Client: The target is an adhesin domain-containing protein from Microbacterium imperiale.

Target sequence: MCVAGVVALRGSDTDLSFSGECDRVEIEGAGLDVDLSDARVATVVVRGDRIEVDLADVDALEVTGQAADIDADMIGSLSVAGDRNVVDGDEISAVSVSGNDNRVHADRLGSVEQAGDRNDIRPD

Starting nanobody: DVQLQASGGGSVQAGGSLRLSCVASQNINSFQVLGWYRQVPGSQRERVALIVGSYISYAGSVEGRFTISRDNAKNSIYLQMNNLKPEDSAVYYCRAFNGVLYWGQGTQVTVSS

A model of the two together, with the target as the first chain:
């Protein structure tokens, strides 16, 4: 349910999903399995721990939690400011990572800016 | 506050070409993502082509046939569409994102076989 351009998905240890159009999806919690593969969204924000997300295309993806596992078709701008997060996509146009032990792989990978340690950011 | 004015649609025979234009009411350098989407009646809008900084992305169905470009001095983005097919018939929308999402009005493209 998209309210004023925002869907808020919150919880712990559960499966959530959204399909349809919305400008922004905010995901917050722990142990979530979120299916957005049939959604048309501009911004996705992931905050919390052990959150798994399936996406199609997104203009901006922000990850500020830990141990997220995110699959997407296309990501415009990716920002990762946490640890042990994994992001896989077919295409990621711009990446900014400022945490540790993150993995970002894509078939096509654009620009990369990184700080922090032990990050693995490269094309597949 | 931000307005996007799209133009250039029309009717063309298969194999033909069209060029779409979209003029923004403010400096397009302020947008993270610029691009074109299209919609066939009864379907969702689908991505056609995007510009993200210096990086350009195309949907697989149009790659090699369509070219997106920008002219910052004119606050405009363009979509050159070559070798058009009937399945390219749709309403084409320009779209800009800077943390807030803006859509232009659509322009109809009709490709007859």
């Amino acid at each position: 349910m998209c309210v004023a351009g925002v869907v808020a998905l919150r919880g712990s240890d559960t499966d959530l999903s959204f399909s349809g159009e919305c400008d922004r999806v905010e995901i917050e919690g722990a142990g979530l399995d979120v299916d957005l593969s049939d959604a048309r969204v501009a911004t996705v924000v992931v905050r919390g721990d052990r959150i798994e997300v399936d996406l199609a295309d997104v203009d901006a993806l922000e990850v500020t939690g830990q141990a997220a596992d995110i699959d997407a078709d296309m990501i415009g701008s990716l920002s990762v400011a946490g640890d042990r997060n994994v992001v896989d996509g077919d295409e990621i146009s711009a990446v900014s990572v400022s945490g540790n032990d993150n993995r970002v792989h894509a078939d096509r990978l654009g620009s990369v800016e990184q700080a922090g340690d032990r990050n693995d950011i490269r094309p597949d | 506050d931000v307005q996007l004015q799209a133009s250039g649609g029309g009717s063309v025979q298969a194999g033909g070409s069209l060029r779409l234009s979209c003029v923004a009411s403010q400096n397009i350098n302020s947008f993270q993502v610029l691009g074109w989407y299209r919609q066939v009646p009864g379907s969702q809008r689908e991505r056609v082509a995007l510009i993200v900084g210096s990086y350009i992305s195309y949907a697989g169905s149009v790659e090699g046939r369509f070219t997106i470009s920008r002219d910052n001095a004119k606050n405009s983005i363009y979509l050159q569409m070559n070798n058009l097919k009937p399945e390219d018939s749709a309403v084409y929308y320009c779209r800009a994102f800077n943390g807030v999402l803006y859509w232009g009005q659509g322009t109809q493209v009709t490709v007859s076989s």

All structures and binding changes here are computed predictions, not measurements.

In what direction, if any, does the binder replacement Y55R move binding?

Consultant: Sharply downward, the model predicts. Y55, in CDR2, hydrogen-bonds to target E91 and rests against E91, S93 and G110. Arginine could in principle pair with E91, but no reliable complex emerges, suggesting that the ring matters.

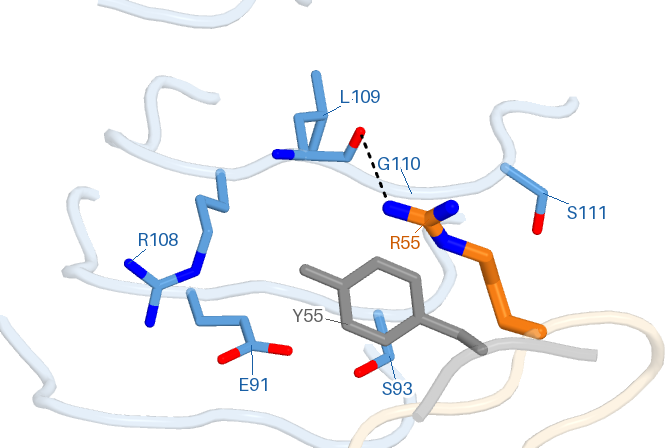
Y55R beside target E91, S93 and G110, with the old side chain gray, the new one orange and target residues blue. Throughout, dashed lines are the polar contacts of just the one model drawn; the discussion ignores those that don't recur across predictions.

Client: Is F97Y with L101Q a neutral change?

Consultant: No, it is predicted to be detrimental. In the parent's CDR3, F97 lies against target A42, D59 and A60, and L101 also meets A42. The new design cannot be placed with confidence; added polarity may suit those alanines poorly.

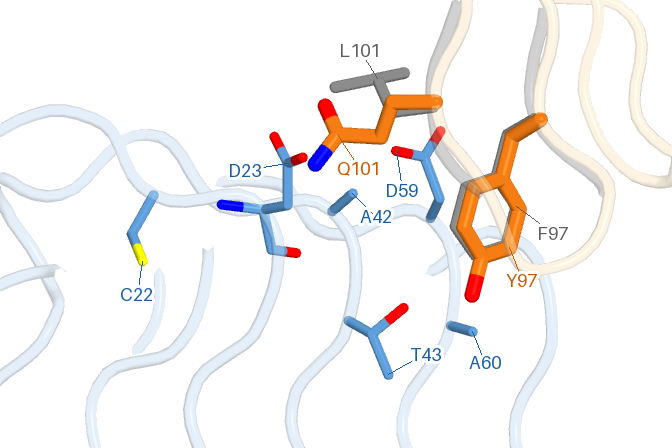
F97Y and L101Q, overlaid on the parent's pose, near target A42, D59 and A60.

Client: Up, down or flat: how does F97L with L101R affect binding?

Consultant: Down, by prediction, with no dependable pose. Losing the ring and adding a charge may both spoil the nonpolar cover over target A42, though their effects cannot be separated.

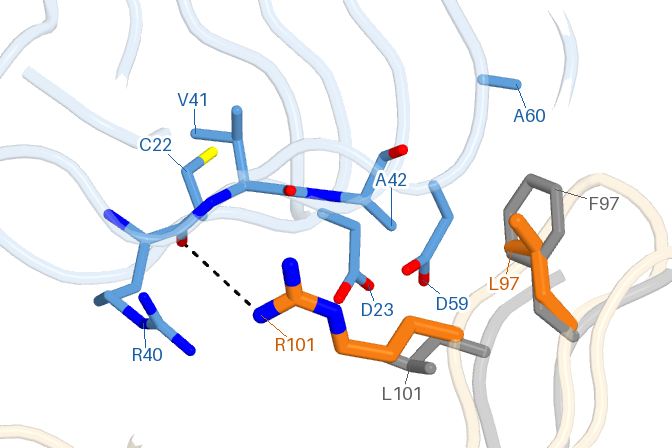
F97L and L101R near target R40, A42 and A60.

Client: How do L50F, Y55D and F97D alter recognition of the target?

Consultant: Predicted recognition worsens greatly, and the binder's placement becomes uncertain. The parent's L50 touches target M74, where phenylalanine needs more room. The aspartates replace rings beside target E91 and D59, so repulsion is plausible.

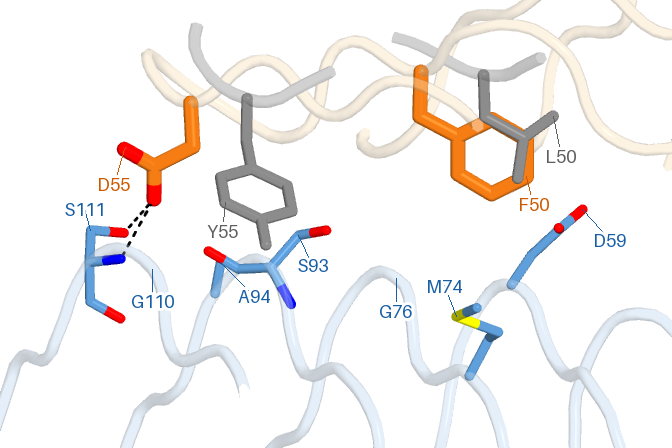
Y55D and L50F near target M74, S93 and G110.

Client: State how V33Q, Y55E and S57N alter the interaction.

Consultant: It is greatly diminished in the model, with no trustworthy pose. In the parent, V33 only grazes target D59, while Y55 and S57 hydrogen-bond to target E91. Changing both partners, one to a like charge, probably disturbs that site.

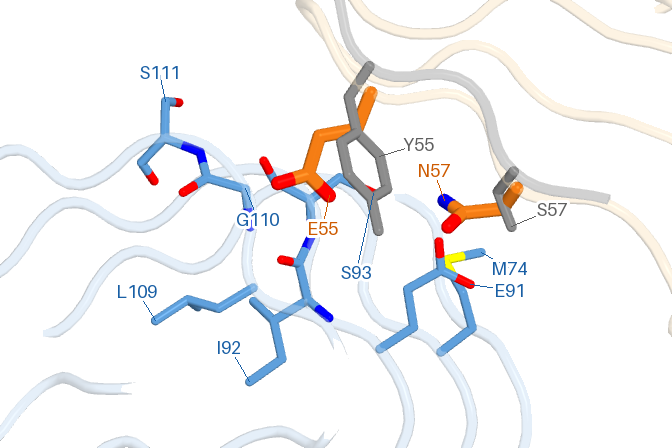
Y55E and S57N, overlaid on the parent's pose, near target E91 and S93.

Client: Does Y55F with N98D favour binding or disfavour it?

Consultant: It strongly favours predicted binding, and this design becomes the parent. Without its hydroxyl, the ring gives up the hydrogen bond to target E91 and lies along the target's R108, L109 and G110 loop. In the binder's framework, Q44 trades its hydrogen bond to target R40 for one to the D38 backbone, and R45 gains a salt bridge to target E21. Binder position 98 makes no lasting contact either way, so F55 is the likelier cause, but it is not isolated.

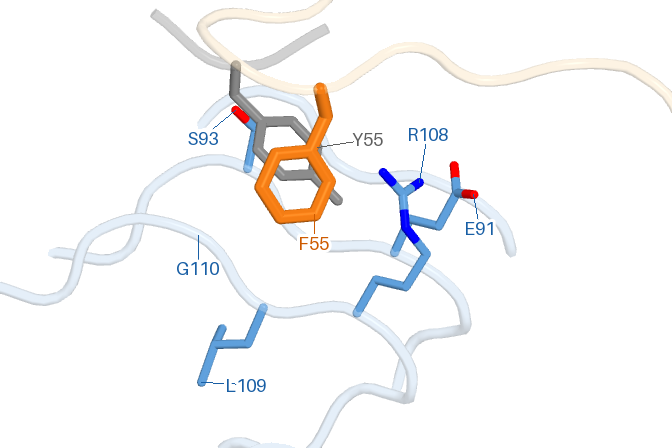
Y55F near target E91, R108, L109 and G110.

Client: Which way, if any, do V33T, V52Y and I56E move binding?

Consultant: Upward in the prediction, making this the parent. T33, in CDR1, turns a packing contact with target D59 into a hydrogen bond. Y52 keeps the backbone bond to target S93, leaves G76 and hydrogen-bonds to E91. Position 56 loses its backbone bond to target R108. No single replacement can take the credit.

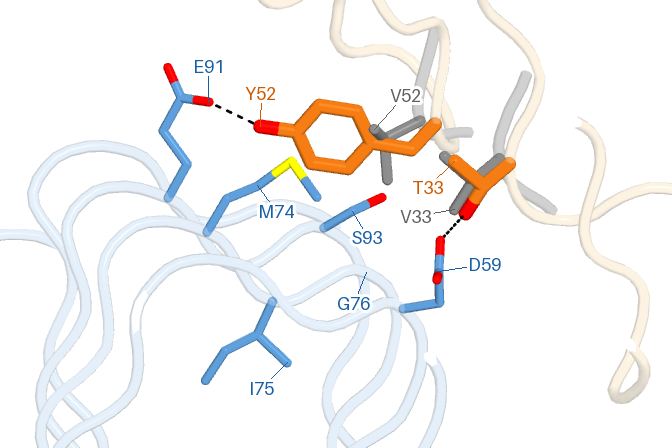
V52Y and V33T near target D59, E91 and S93.

Client: Is L101E neutral for binding?

Consultant: No, it is computed to be very detrimental. Glutamate still touches target A42 and gains a salt bridge to R40, but sits near the target's negative D23. Binder Q44 and F97 also lose packing against target R40 and A60, respectively. These costs apparently outweigh the bridge.

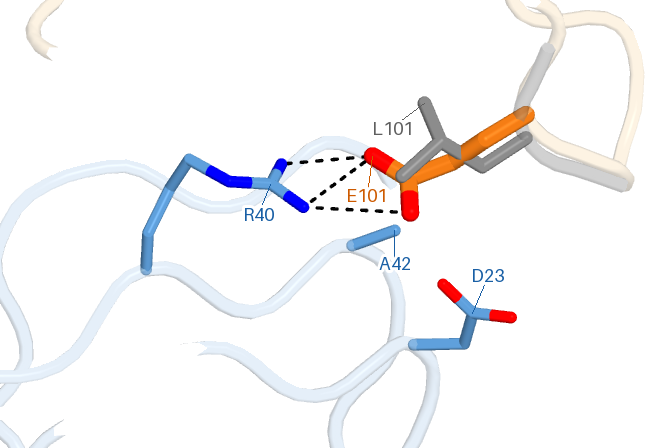
L101E among target D23, R40 and A42.

Client: Up, down or flat for G53F with F55R?

Consultant: Far down, as modelled. F53 gains contact with target S77 and A94. R55 forms a salt bridge to target E91, but loses packing against R108 and L109 and brings its charge near R108's. Binder Y52 also loses its bond to E91. Again, a new bridge seems poor compensation.

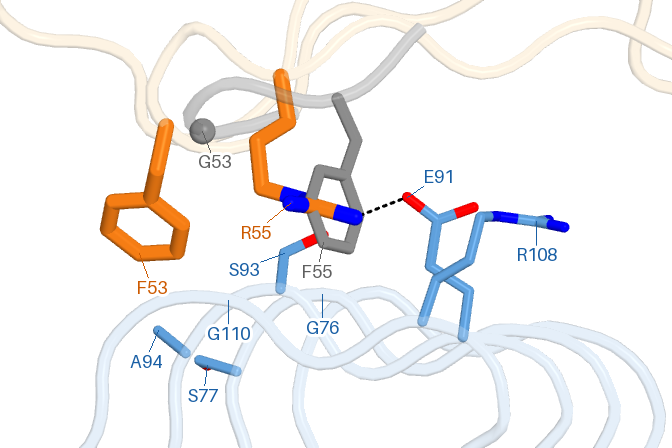
F55R and G53F near target S77, E91, A94 and R108.

Client: How does Q32F alter recognition?

Consultant: Recognition is expected to worsen greatly. The parent's Q32, in CDR1, hydrogen-bonds to target S77. Phenylalanine cannot make that bond, which may be why no convincing complex appears.

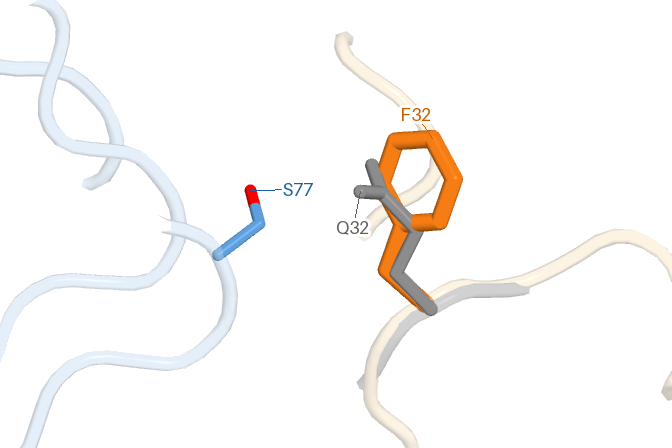
Q32F, overlaid on the parent's pose, beside target S77.

Client: State what S54T with F97P does to the interaction.

Consultant: The predicted interaction is greatly diminished, its geometry unresolved. Binder S54 only brushes target S93, whereas F97 covers target A42, D59 and A60. Proline removes the aromatic ring and constrains the backbone, making it the likelier culprit.

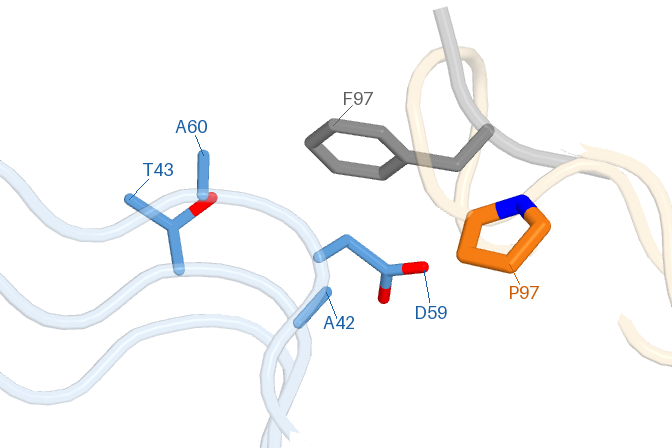
F97P, overlaid on the parent's pose, near target A42, D59 and A60.

Client: Does G53Y favour binding or disfavour it?

Consultant: It disfavours binding in the model. Glycine lightly touches target S93, while tyrosine finds no stable partner. Binder Q32 gains a bond to the target's D59 backbone, but Y52 loses its bond to target E91, so the bulk may shift CDR2.

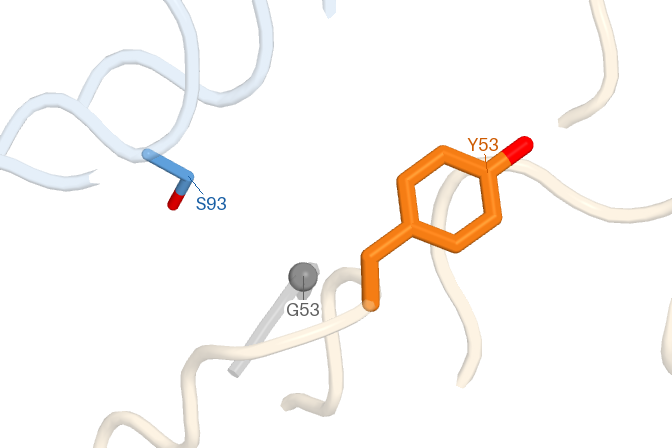
G53Y beside target S93.

Client: In what direction does F55Q move binding?

Consultant: Steeply downward, by prediction. The parent's F55 spreads across target E91, S93, R108, L109 and G110; glutamine merely skims part of that surface. This lone replacement suggests that the patch needs a broad nonpolar face.

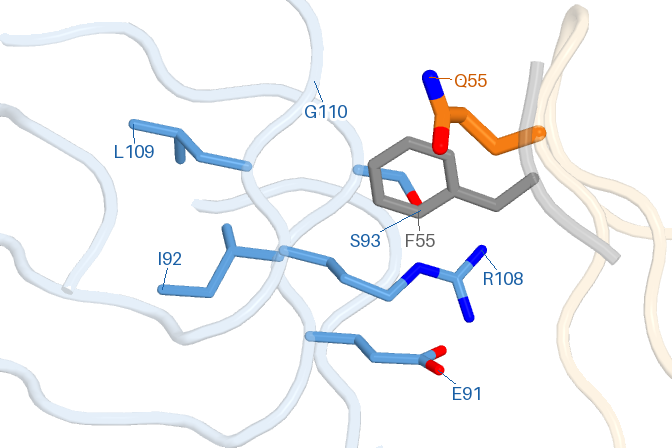
F55Q near target S93, R108 and G110.

Client: Is Y52Q with F97N neutral?

Consultant: No, it is predicted to be highly detrimental, with no reliable placement. Two rings become smaller amides, probably sacrificing packing around target M74 and S93 at one site and A42 and A60 at the other.

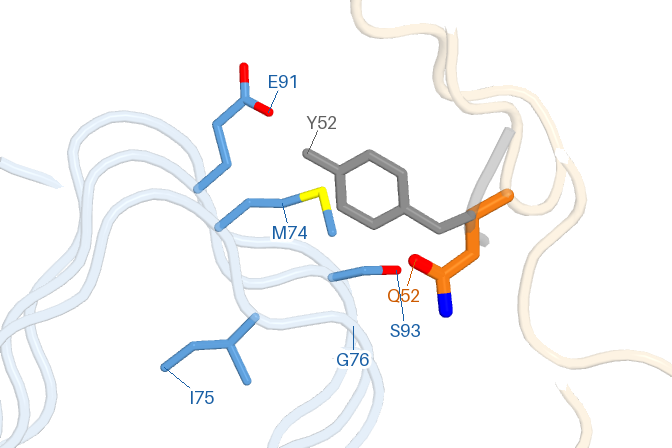
Y52Q, overlaid on the parent's pose, near target M74, E91 and S93.

Client: Up, down or flat for Y52V?

Consultant: Up, the model says, and this becomes the parent. Valine gives up target M74 and E91, regains G76 and keeps the backbone bond to S93. Binder Q44 gains bonds to the target's G20 and D38 backbones, and binder R47 settles against target D57. The smaller side chain may let the nanobody seat better. Since this restores the original valine, the earlier gain probably comes from V33T, I56E or both.

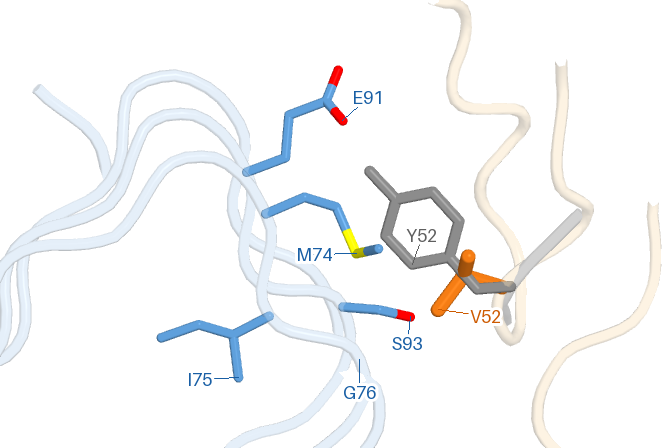
Y52V near target M74, G76 and S93.

Client: How does R95H alter recognition?

Consultant: Modelled recognition worsens severely, leaving the pose uncertain. R95, in CDR3, forms a salt bridge with target D59. Histidine is shorter and mostly uncharged, so it probably cannot stand in.

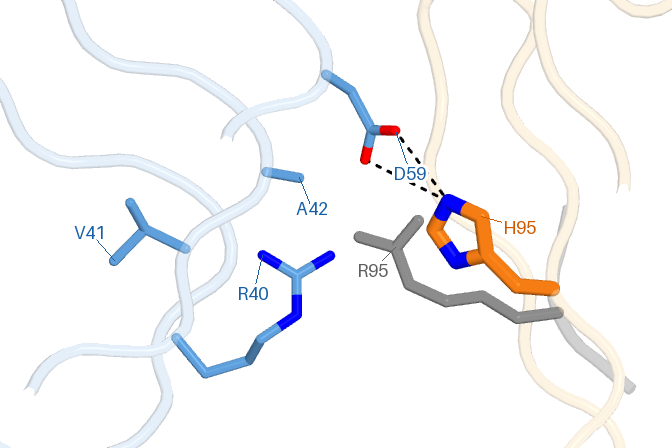
R95H near target A42 and D59.

Client: State how Q32L, F55L and E56I alter the interaction.

Consultant: It is predicted to be greatly diminished, with no credible pose. L32 cannot keep glutamine's hydrogen bonds to target S77 and the D59 backbone, and L55 offers the target's R108 loop no ring. The parent's E56 hardly reaches R108, so the first two replacements look more responsible, though none is isolated.

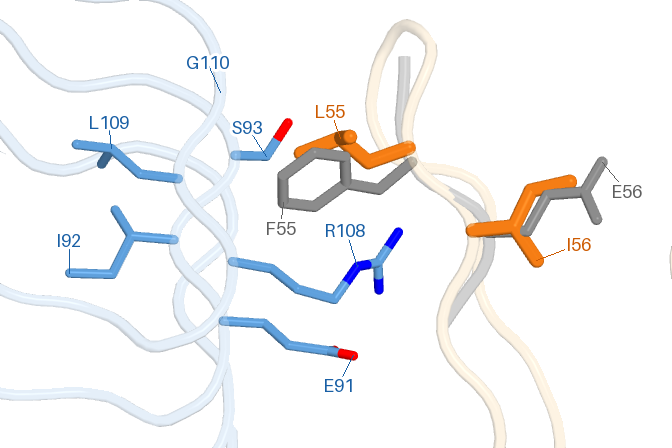
F55L and E56I, overlaid on the parent's pose, near target S93, R108 and G110.

Client: Which design is best overall?

Consultant: The one produced by Y52V. It differs from the start by V33T, Y55F, I56E and N98D, with far better predicted binding and a confidently modelled interface.

Final sequence: DVQLQASGGGSVQAGGSLRLSCVASQNINSFQTLGWYRQVPGSQRERVALIVGSFESYAGSVEGRFTISRDNAKNSIYLQMNNLKPEDSAVYYCRAFDGVLYWGQGTQVTVSS

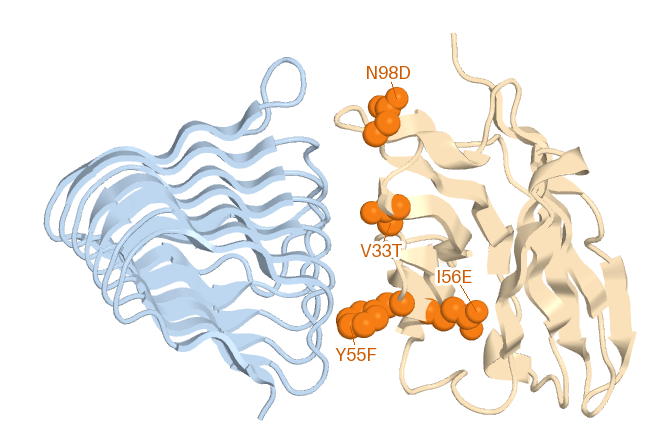
The final complex, with the target pale blue, the binder pale orange and side chains that differ from the start as orange spheres.

Client: What does this target want from a binder?

Consultant: The predictions favour two nonpolar patches. In CDR2, phenylalanine at 55 covers the target's R108 to G110 loop, with a compact valine at 52 against target G76 and S93. In CDR3, F97 and L101 cover target A42.

Polar partners surround them. Binder R95 and T33 engage target D59, Q32 bonds to target S77, and S57 to target E91. In the framework, R45 and R47 pair with target E21 and D57, while Q44 bonds to the target's backbone.

The predictions argue against charged or amide side chains at 55, 97 and 101, bulky rings at 53, and giving up Q32 or R95. Nor do they reward a new salt bridge that costs packing and puts like charges together.